The site on this bacterial thioredoxin family protein poses a mixed chemical problem: an exposed strand edge, rich in glutamate, lies beside a helix bearing charged, polar and greasy side chains. A binder has to meet backbone, charge and hydrocarbon within one small area.

Target sequence: MTRIQILGTGCPKCQTLFENARTAANQSGVECELEKVTDLSEIMKYGVMMTPALVINGQVVSSGKIPDPQEIGNMLVEHESRTEGEP

Starting antibody Fv: VH: EVQLVESGGGLVQPGGSLRLSCAASGFTSSLLGAHWVRQAPGKGLEWVASILVYYGITSYADSVKGRFTISADTSKNTAYLQMNSLRAEDTAVYYCARPTLVVIDEDGNIHLEGFLYWGQGTLVTVSS VL: DIQMTQSPSSLSASVGDRVTITCRASQSIGNYLAWYQQKPGKAPKLLIYSATSLQSGVPSRFSGSRSGTDFTLTISSLQPEDFATYYCQQLNPLPYTFGQGTKVEIK

Co-folded model of the target and the binder:
């Protein structure tokens, strides 16, 4: 099971990252949960410097960038074998 | 390889009961849940029930509410549909289905992308 | 409950025709709409997810589009294997309602 979180307060870049992650998750063959995290207090718990941020199984894998679906797909495969971190 | 296999269908009299099973292989999580869809002979698809164990959600179509109970045993990777007080209109092929993705929006609503995985179906016939 | 109004209920077409099938949602469902193909005696097959995204292994002649609460499945050049029944399904919110189906028949 893979948990994907998109940290961001609703900017256009945040929406683009969300859709890229949605595409990657649907194509990955991995069972996924995809969550938008827009509450600033929750976002701050991750310690990210910039939004949008991509979090996979509790690990910030991208901040301030918009990886494309293929890049995110590769990240999903890489993180499938890792133990999920807690906030 | 992901597979869903339904079982437990058969002929039953009106007012009777059946329990359907959906055994899943190649899935490691109850996150995506189990979903039952039925199709009466010559008719369209009808969503029947869903269970999302991780989120504590069960839901039923109005046509079966109070008569059918969906459950899951995550240790066996198996979902069940207990069907009681069966009626002639419950005659259908019953499919179990599962999506690949659950989406949680900014308001906390849970959405699905589509049912990628389907079993072959099990026929339930309710007839005297 | 969200009603999915699918049209037409049936159509006749020839190989090579462009086929368009529509679904209208009774209220906003965002992009949470799927299209399925079903052949007699078989389980449904997912064609389109997220309203417009083509499922892996589905031929590129299939496409989906959205305008507000109106959703369209298009087959750009109908092939012999495309004669089937097609369903839309909304997946936001529960209950996850289907359209009534569109049977595509050989002319």
């Amino acid at each position: 099971m893979t948990r994907i979180q998109i940290l961001g307060t609703g900017c256009p870049k945040c929406q683009t990252l969300f859709e890229n992650a949605r595409t990657a998750a649907n194509q990955s063959g991995v069972e996924c949960e995809l969550e938008k995290v827009t509450d600033l207090s929750e976002i701050m718990k991750y310690g990210v410097m910039m939004t949008p941020a991509l979090v996979i199984n509790g690990q910030v894998v991208s901040s301030g960038k918009i990886p494309d679906p293929q890049e995110i797909g590769n990240m999903l495969v890489e993180h499938e074998s890792r133990t999920e971190g807690e906030p | 390889e992901v597979q869903l296999v339904e079982s437990g269908g058969g002929l039953v009299q009106p007012g009777g009961s059946l329990r359907l099973s959906c055994a899943a292989s190649g899935f490691t999580s109850s996150l995506l849940g189990a979903h039952w869809v039925r199709q009466a002979p010559g008719k369209g698809l009808e969503w029947v029930a869903s269970i999302l164990v991780y989120y504590g959600i069960t839901s039923y179509a109005d046509s079966v509410k109070g008569r059918f109970t969906i459950s899951a045993d995550t240790s066996k990777n198996t979902a069940y549909l207990q069907m009681n007080s069966l009626r002639a209109e419950d005659t259908a092929v019953y499919y179990c289905a599962r999506p690949t993705l659950v989406v949680i929006d900014e308001d906390g609503n849970i959405h699905l992308e589509g049912f990628l995985y389907w079993g072959q179906g099990t026929l339930v016939t309710v007839s005297s | 409950d969200i009603q999915m109004t699918q049209s037409p209920s049936s159509l006749s077409a020839s190989v090579g025709d462009r086929v368009t099938i529509t679904c209208r949602a009774s209220q906003s469902i965002g992009n949470y709409l799927a299209w399925y193909q079903q052949k007699p005696g078989k389980a449904p097959k997912l064609l389109i997810y997220s309203a417009t995204s083509l499922q892996s292994g589905v031929p590129s002649r299939f496409s989906g589009s959205r305008s507000g609460t109106d959703f369209t499945l298009t087959i750009s050049s109908l092939q012999p294997e495309d004669f089937a029944t097609y369903y839309c399904q909304q997946l936001n919110p529960l209950p996850y309602t289907f359209g009534q189906g569109t049977k595509v028949e050989i002319k």

Antibody residues carry HC (heavy chain) or LC (light chain), and all others are the target's. Numbering is sequential along each chain. All structures and binding outcomes here are computed, with nothing measured in a lab. Each round modifies the parent, the best design so far.

True or false: HC R98D would boost affinity for the target.

Prediction: False; affinity goes down. HC Arg98, in CDR-H3, forms a salt bridge with Glu31. The aspartate variant has no reliable pose, plausibly because it sets one negative charge against another.

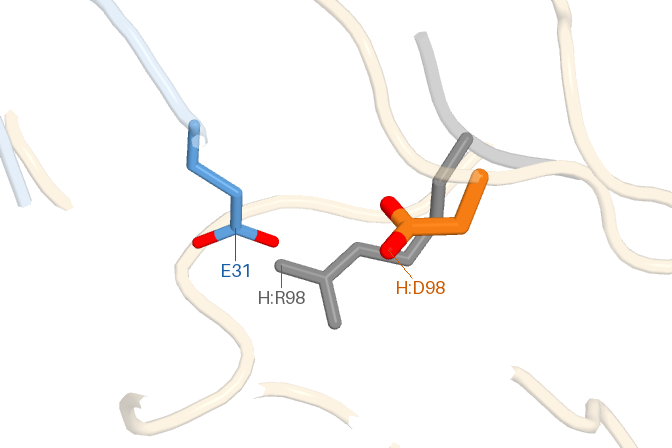
HC R98D near Glu31, laid onto the parent's pose, with the old side chain gray, the new one orange and target residues blue. These views use one predicted model apiece and draw its polar contacts as dashes; the text follows the consensus of the predictions, so the two can differ.

Does HC Y54D+Y55V help or harm binding?

Prediction: It harms binding greatly. In CDR-H2, HC Tyr54 packs and hydrogen-bonds with Arg3, as HC Tyr55 does with Glu33. With both rings gone, the complex cannot be placed confidently, and neither substitution can be blamed alone.

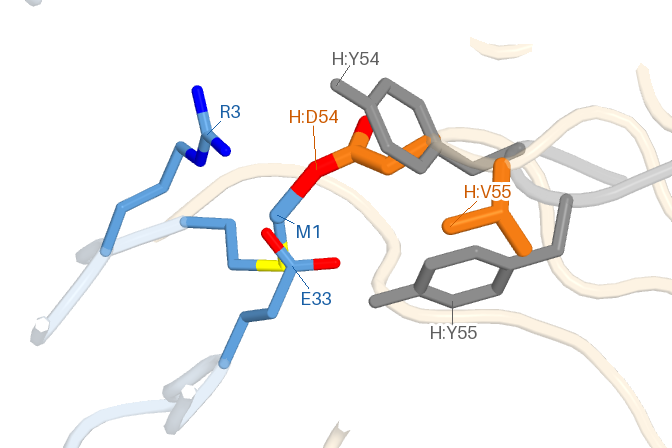
HC Y54D+Y55V with Met1, Arg3 and Glu33.

Does HC Y54P + LC N31G impair binding?

Prediction: Yes, severely. Proline cannot reproduce the tyrosine's hydrogen bond to Arg3, and glycine removes a CDR-L1 side chain that grazes Arg22. Both also alter backbone flexibility, but with no dependable pose the cause stays open.

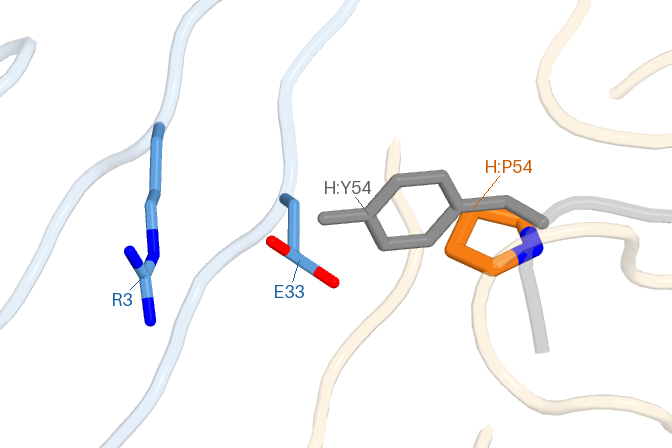
HC Y54P with Arg3 and Glu33.

Is HC Y55W+T100S bad news for binding?

Prediction: Yes, binding suffers badly, and no convincing pose emerges. Tryptophan replaces the hydroxyl-bearing ring that meets Glu33 with a bulkier one. HC Thr100 bonds to Cys32 through its backbone, which serine could also do, though perhaps with less preference for a strand shape. Either change could be responsible.

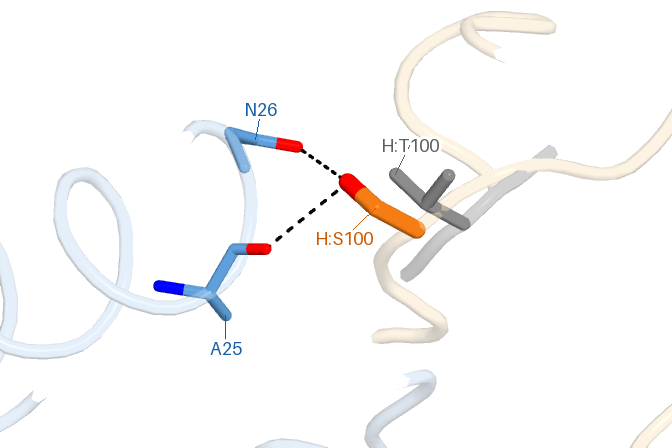
HC T100S with Ala25 and Asn26.

True or false: HC L101S would raise affinity.

Prediction: False; affinity falls sharply. HC Leu101, in CDR-H3, lies between helix and strand, against Arg22, Ala25, Cys32, Glu33 and Leu34. The serine variant has no settled pose, probably because a small polar group cannot fill that space.

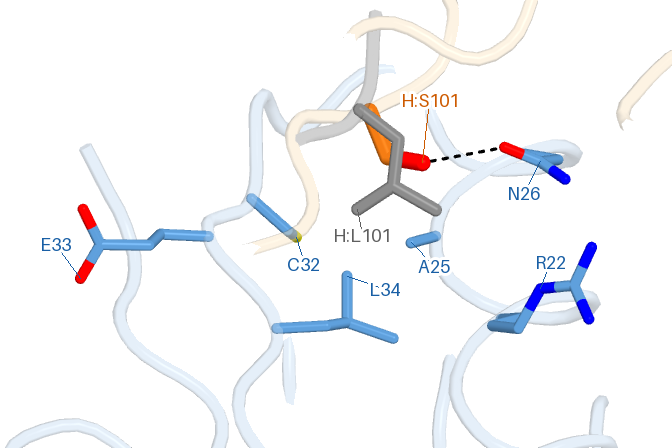
HC L101S with Arg22, Ala25, Asn26 and Cys32 to Leu34.

Does HC Y54S+E113D help or harm?

Prediction: It helps greatly, and this design becomes the parent. HC Ser54 makes no lasting contact, so the tyrosine's hold on Arg3 is dispensable here. In CDR-H3, HC Asp113 keeps the glutamate's salt bridge to Arg22 and its packing on Asn26, and adds a hydrogen bond to Asn26. HC Ser29 also gains a bond to the Met1 backbone. The shorter acid may fit the helix better, though the two substitutions share the credit.

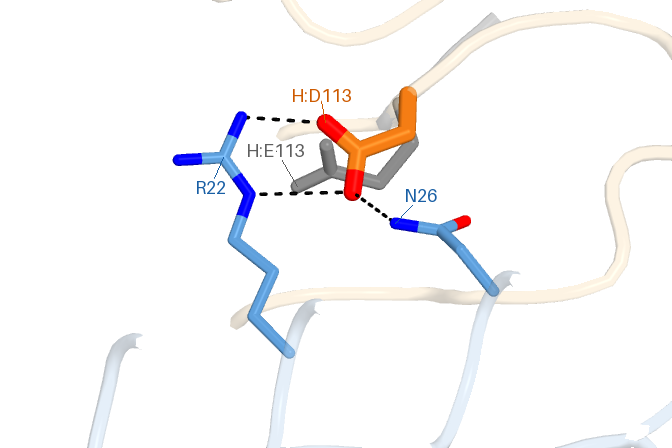
HC E113D with Arg22 and Asn26.

Does HC P99L impair binding?

Prediction: Yes, binding is weakened. Proline and leucine alike only brush Glu31, so contacts do not explain the loss. Proline's rigidity may help shape the base of CDR-H3.

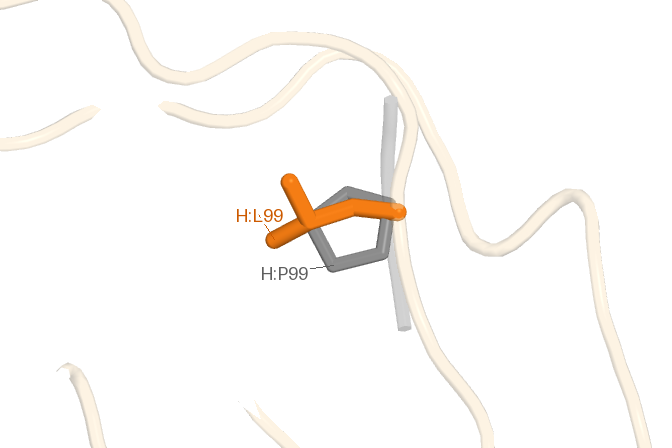
HC P99L, with no target residue close enough to draw.

Is HC F27I + LC Y32V bad news?

Prediction: Yes, binding drops steeply. In CDR-H1, isoleucine still rests against Glu31 as phenylalanine does, but LC Val32 loses the tyrosine's packing on Arg22. A hydrogen bond between LC Asn31 and Arg22 also goes, as does HC Val103's contact with Phe18. A looser hold on the helix is a likely cause, although neither substitution is tested alone.

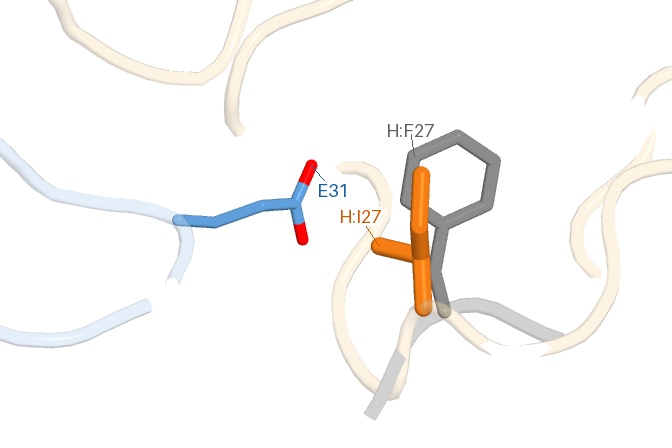
HC F27I with Glu31.

True or false: HC V103I would boost affinity.

Prediction: True, affinity goes up, and the substitution joins the parent. HC Val103, in CDR-H3, packs against Phe18 and Leu34. Isoleucine keeps both contacts and reaches Arg22 too, while HC Leu101 gives up a contact with Asn26. One extra carbon appears to fill this greasy patch more fully.

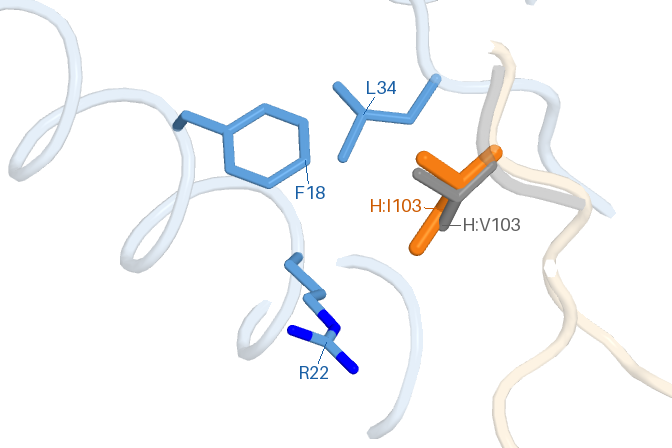
HC V103I with Phe18, Arg22 and Leu34.

Does HC L101F+D113E help or harm?

Prediction: It harms binding. Phenylalanine keeps the leucine's contacts and adds Asn26. Glutamate retains the Arg22 salt bridge but loses hold of Asn26, which now bonds to LC Gln55. Arg22 also loses HC Ile103, LC Asn31 and LC Tyr32, suggesting that the two larger side chains together disturb its surroundings.

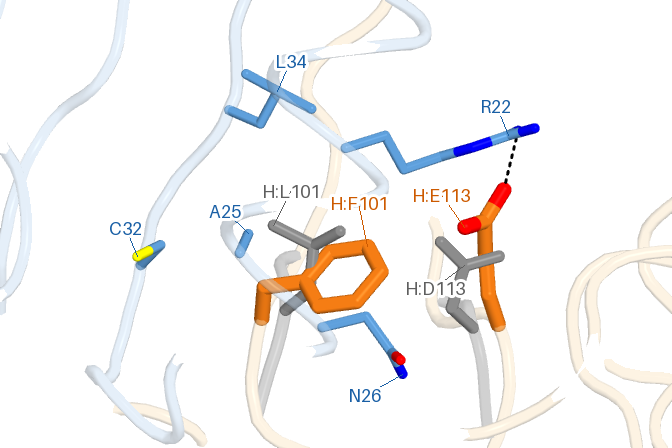
HC L101F+D113E with Arg22, Ala25, Asn26, Cys32 and Leu34.

Does HC L101R impair binding?

Prediction: Yes, heavily, leaving no trustworthy pose. Leucine nestles against Arg22, Ala25 and Cys32. Arginine would probably force a long, positively charged side chain into that snug space, beside the target's own arginine.

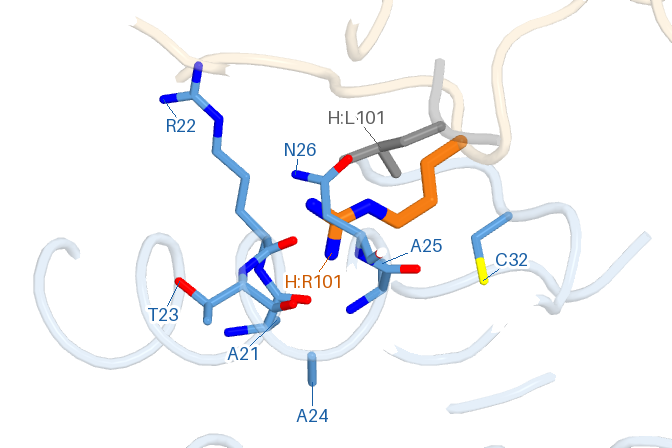
HC L101R laid onto the parent's pose, with Ala21 to Asn26 and Cys32.

Is HC I103W bad news for binding?

Prediction: Yes, binding suffers greatly. Tryptophan touches Phe18, Arg22 and Leu34 just as isoleucine does, but its neighbours shift. HC Tyr55 stops packing on Glu33, HC Ile104 leaves Glu35, and LC Asn31 releases Arg22. Despite new contacts from HC Leu101 and LC Leu54, the ring seems too bulky for the original fit.

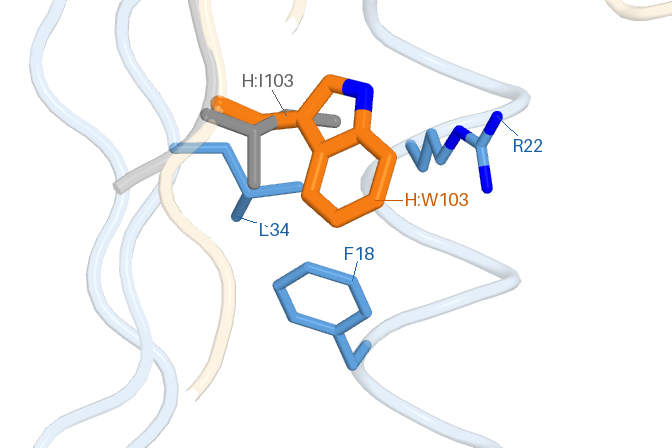
HC I103W with Phe18, Arg22 and Leu34.

True or false: HC I104V + LC S50N would raise affinity.

Prediction: False; affinity goes far down. Valine preserves HC Ile104's packing on Glu33 and Glu35 and its backbone bond to Leu34. In CDR-L2, asparagine keeps the serine's hydrogen bond to Arg22 and also presses against it. However, LC Asn31 and LC Tyr32 lose Arg22, and HC Ile103 loses Leu34. New contacts from HC Thr100 and HC Leu101 apparently do not compensate.

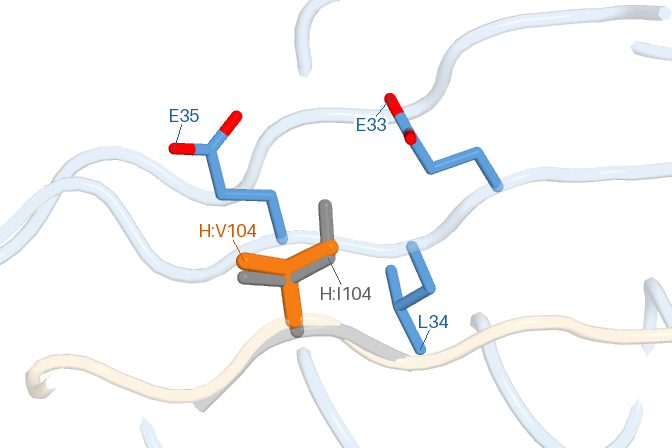
HC I104V with Glu33, Leu34 and Glu35.

Does HC D113N help or harm?

Prediction: It harms binding severely, and the pose becomes uncertain. HC Asp113 engages both Arg22 and Asn26. Asparagine has nearly the same shape but cannot form a salt bridge, which points to the negative charge as important.

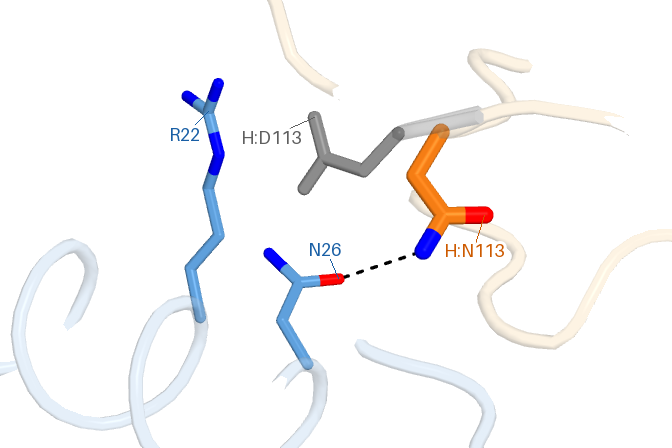
HC D113N with Arg22 and Asn26.

Does HC L101T impair binding?

Prediction: Yes, by a wide margin. Threonine keeps Ala25 and hydrogen-bonds to Asn26, but loses the leucine's packing on Arg22 and Cys32. HC Thr100 gains a bond to Asn26 too, and HC Asp113 packs on Arg22. These additions seem a poor exchange for hydrocarbon spanning helix and strand.

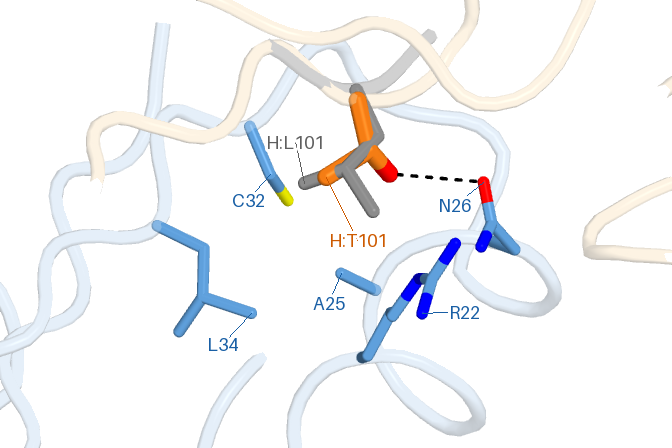
HC L101T with Arg22, Ala25, Asn26, Cys32 and Leu34.

Is LC S50N by itself bad news?

Prediction: Yes, it causes a large loss even with HC Ile104 intact. Asparagine again bonds to and packs on Arg22, and again LC Asn31 loses Arg22 and HC Ile103 loses Leu34. HC Asp113 also stops packing on Asn26. Although other contacts form, the larger side chain probably crowds a space that suits serine.

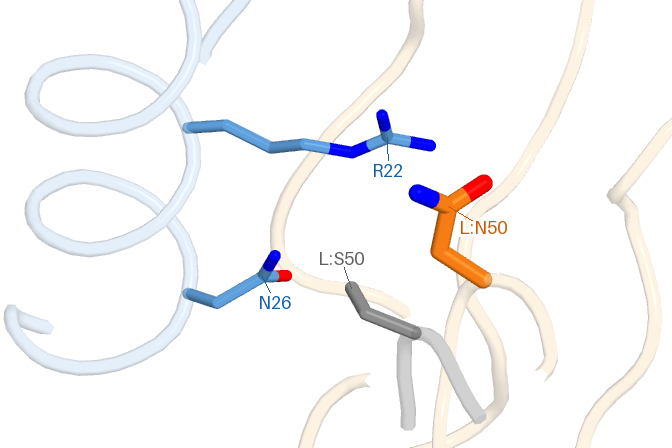
LC S50N with Arg22 and Asn26.

True or false: HC R98S+L101V would boost affinity.

Prediction: False; affinity drops a long way. Serine gives up the salt bridge to Glu31. Valine touches Ala25 and Asn26 but, like threonine, falls short of Arg22 and Cys32. Both losses plausibly contribute, though their shares cannot be separated.

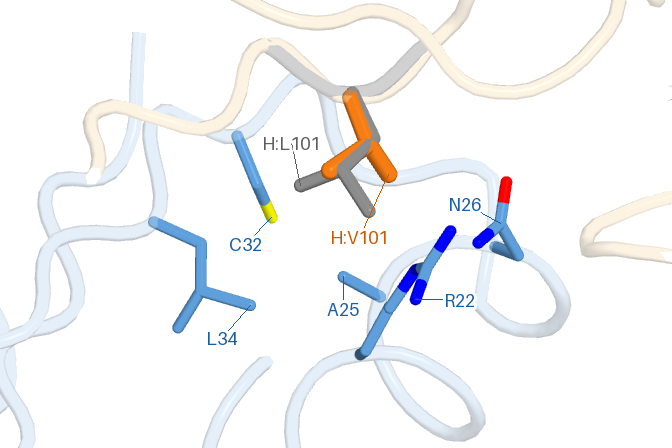
HC L101V with Arg22, Ala25, Asn26, Cys32 and Leu34.

The best design overall carries HC Y54S+V103I+E113D. It has a confidently modelled interface and is predicted to bind far better than the starting antibody.

Final sequence: VH: EVQLVESGGGLVQPGGSLRLSCAASGFTSSLLGAHWVRQAPGKGLEWVASILVSYGITSYADSVKGRFTISADTSKNTAYLQMNSLRAEDTAVYYCARPTLVIIDEDGNIHLDGFLYWGQGTLVTVSS VL: DIQMTQSPSSLSASVGDRVTITCRASQSIGNYLAWYQQKPGKAPKLLIYSATSLQSGVPSRFSGSRSGTDFTLTISSLQPEDFATYYCQQLNPLPYTFGQGTKVEIK

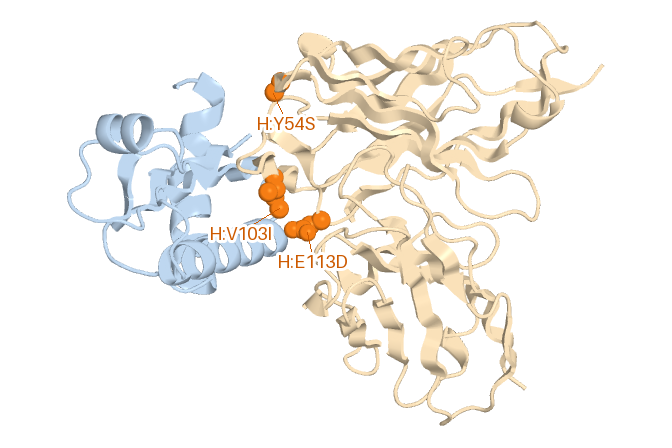
The final complex, with the target pale blue, the binder pale orange and side chains that differ from the start as orange spheres.

For this target, the predictions favor a CDR-H3 that pairs with the strand edge, bonding the backbone of HC Thr100, HC Val102 and HC Ile104 to Cys32 and Leu34. They favor medium-sized aliphatic side chains beside it: leucine at HC 101, bridging helix and strand, and isoleucine at HC 103, against Phe18, Arg22 and Leu34.

Around that core they favor complementary charges, with HC Arg98 facing Glu31 and HC Asp113 serving both Arg22 and Asn26. LC Asn31, LC Tyr32 and a small LC Ser50 complete the setting for Arg22. HC Tyr55 meets Glu33, whereas HC 54 needs no aromatic ring.

The predictions argue against short, polar or charged residues at HC 101, tryptophan at HC 103, asparagine at LC 50, leucine in place of HC Pro99, and reversing or removing the salt-bridge charges. An added contact seems worthwhile only when the arrangement around Arg22 survives it.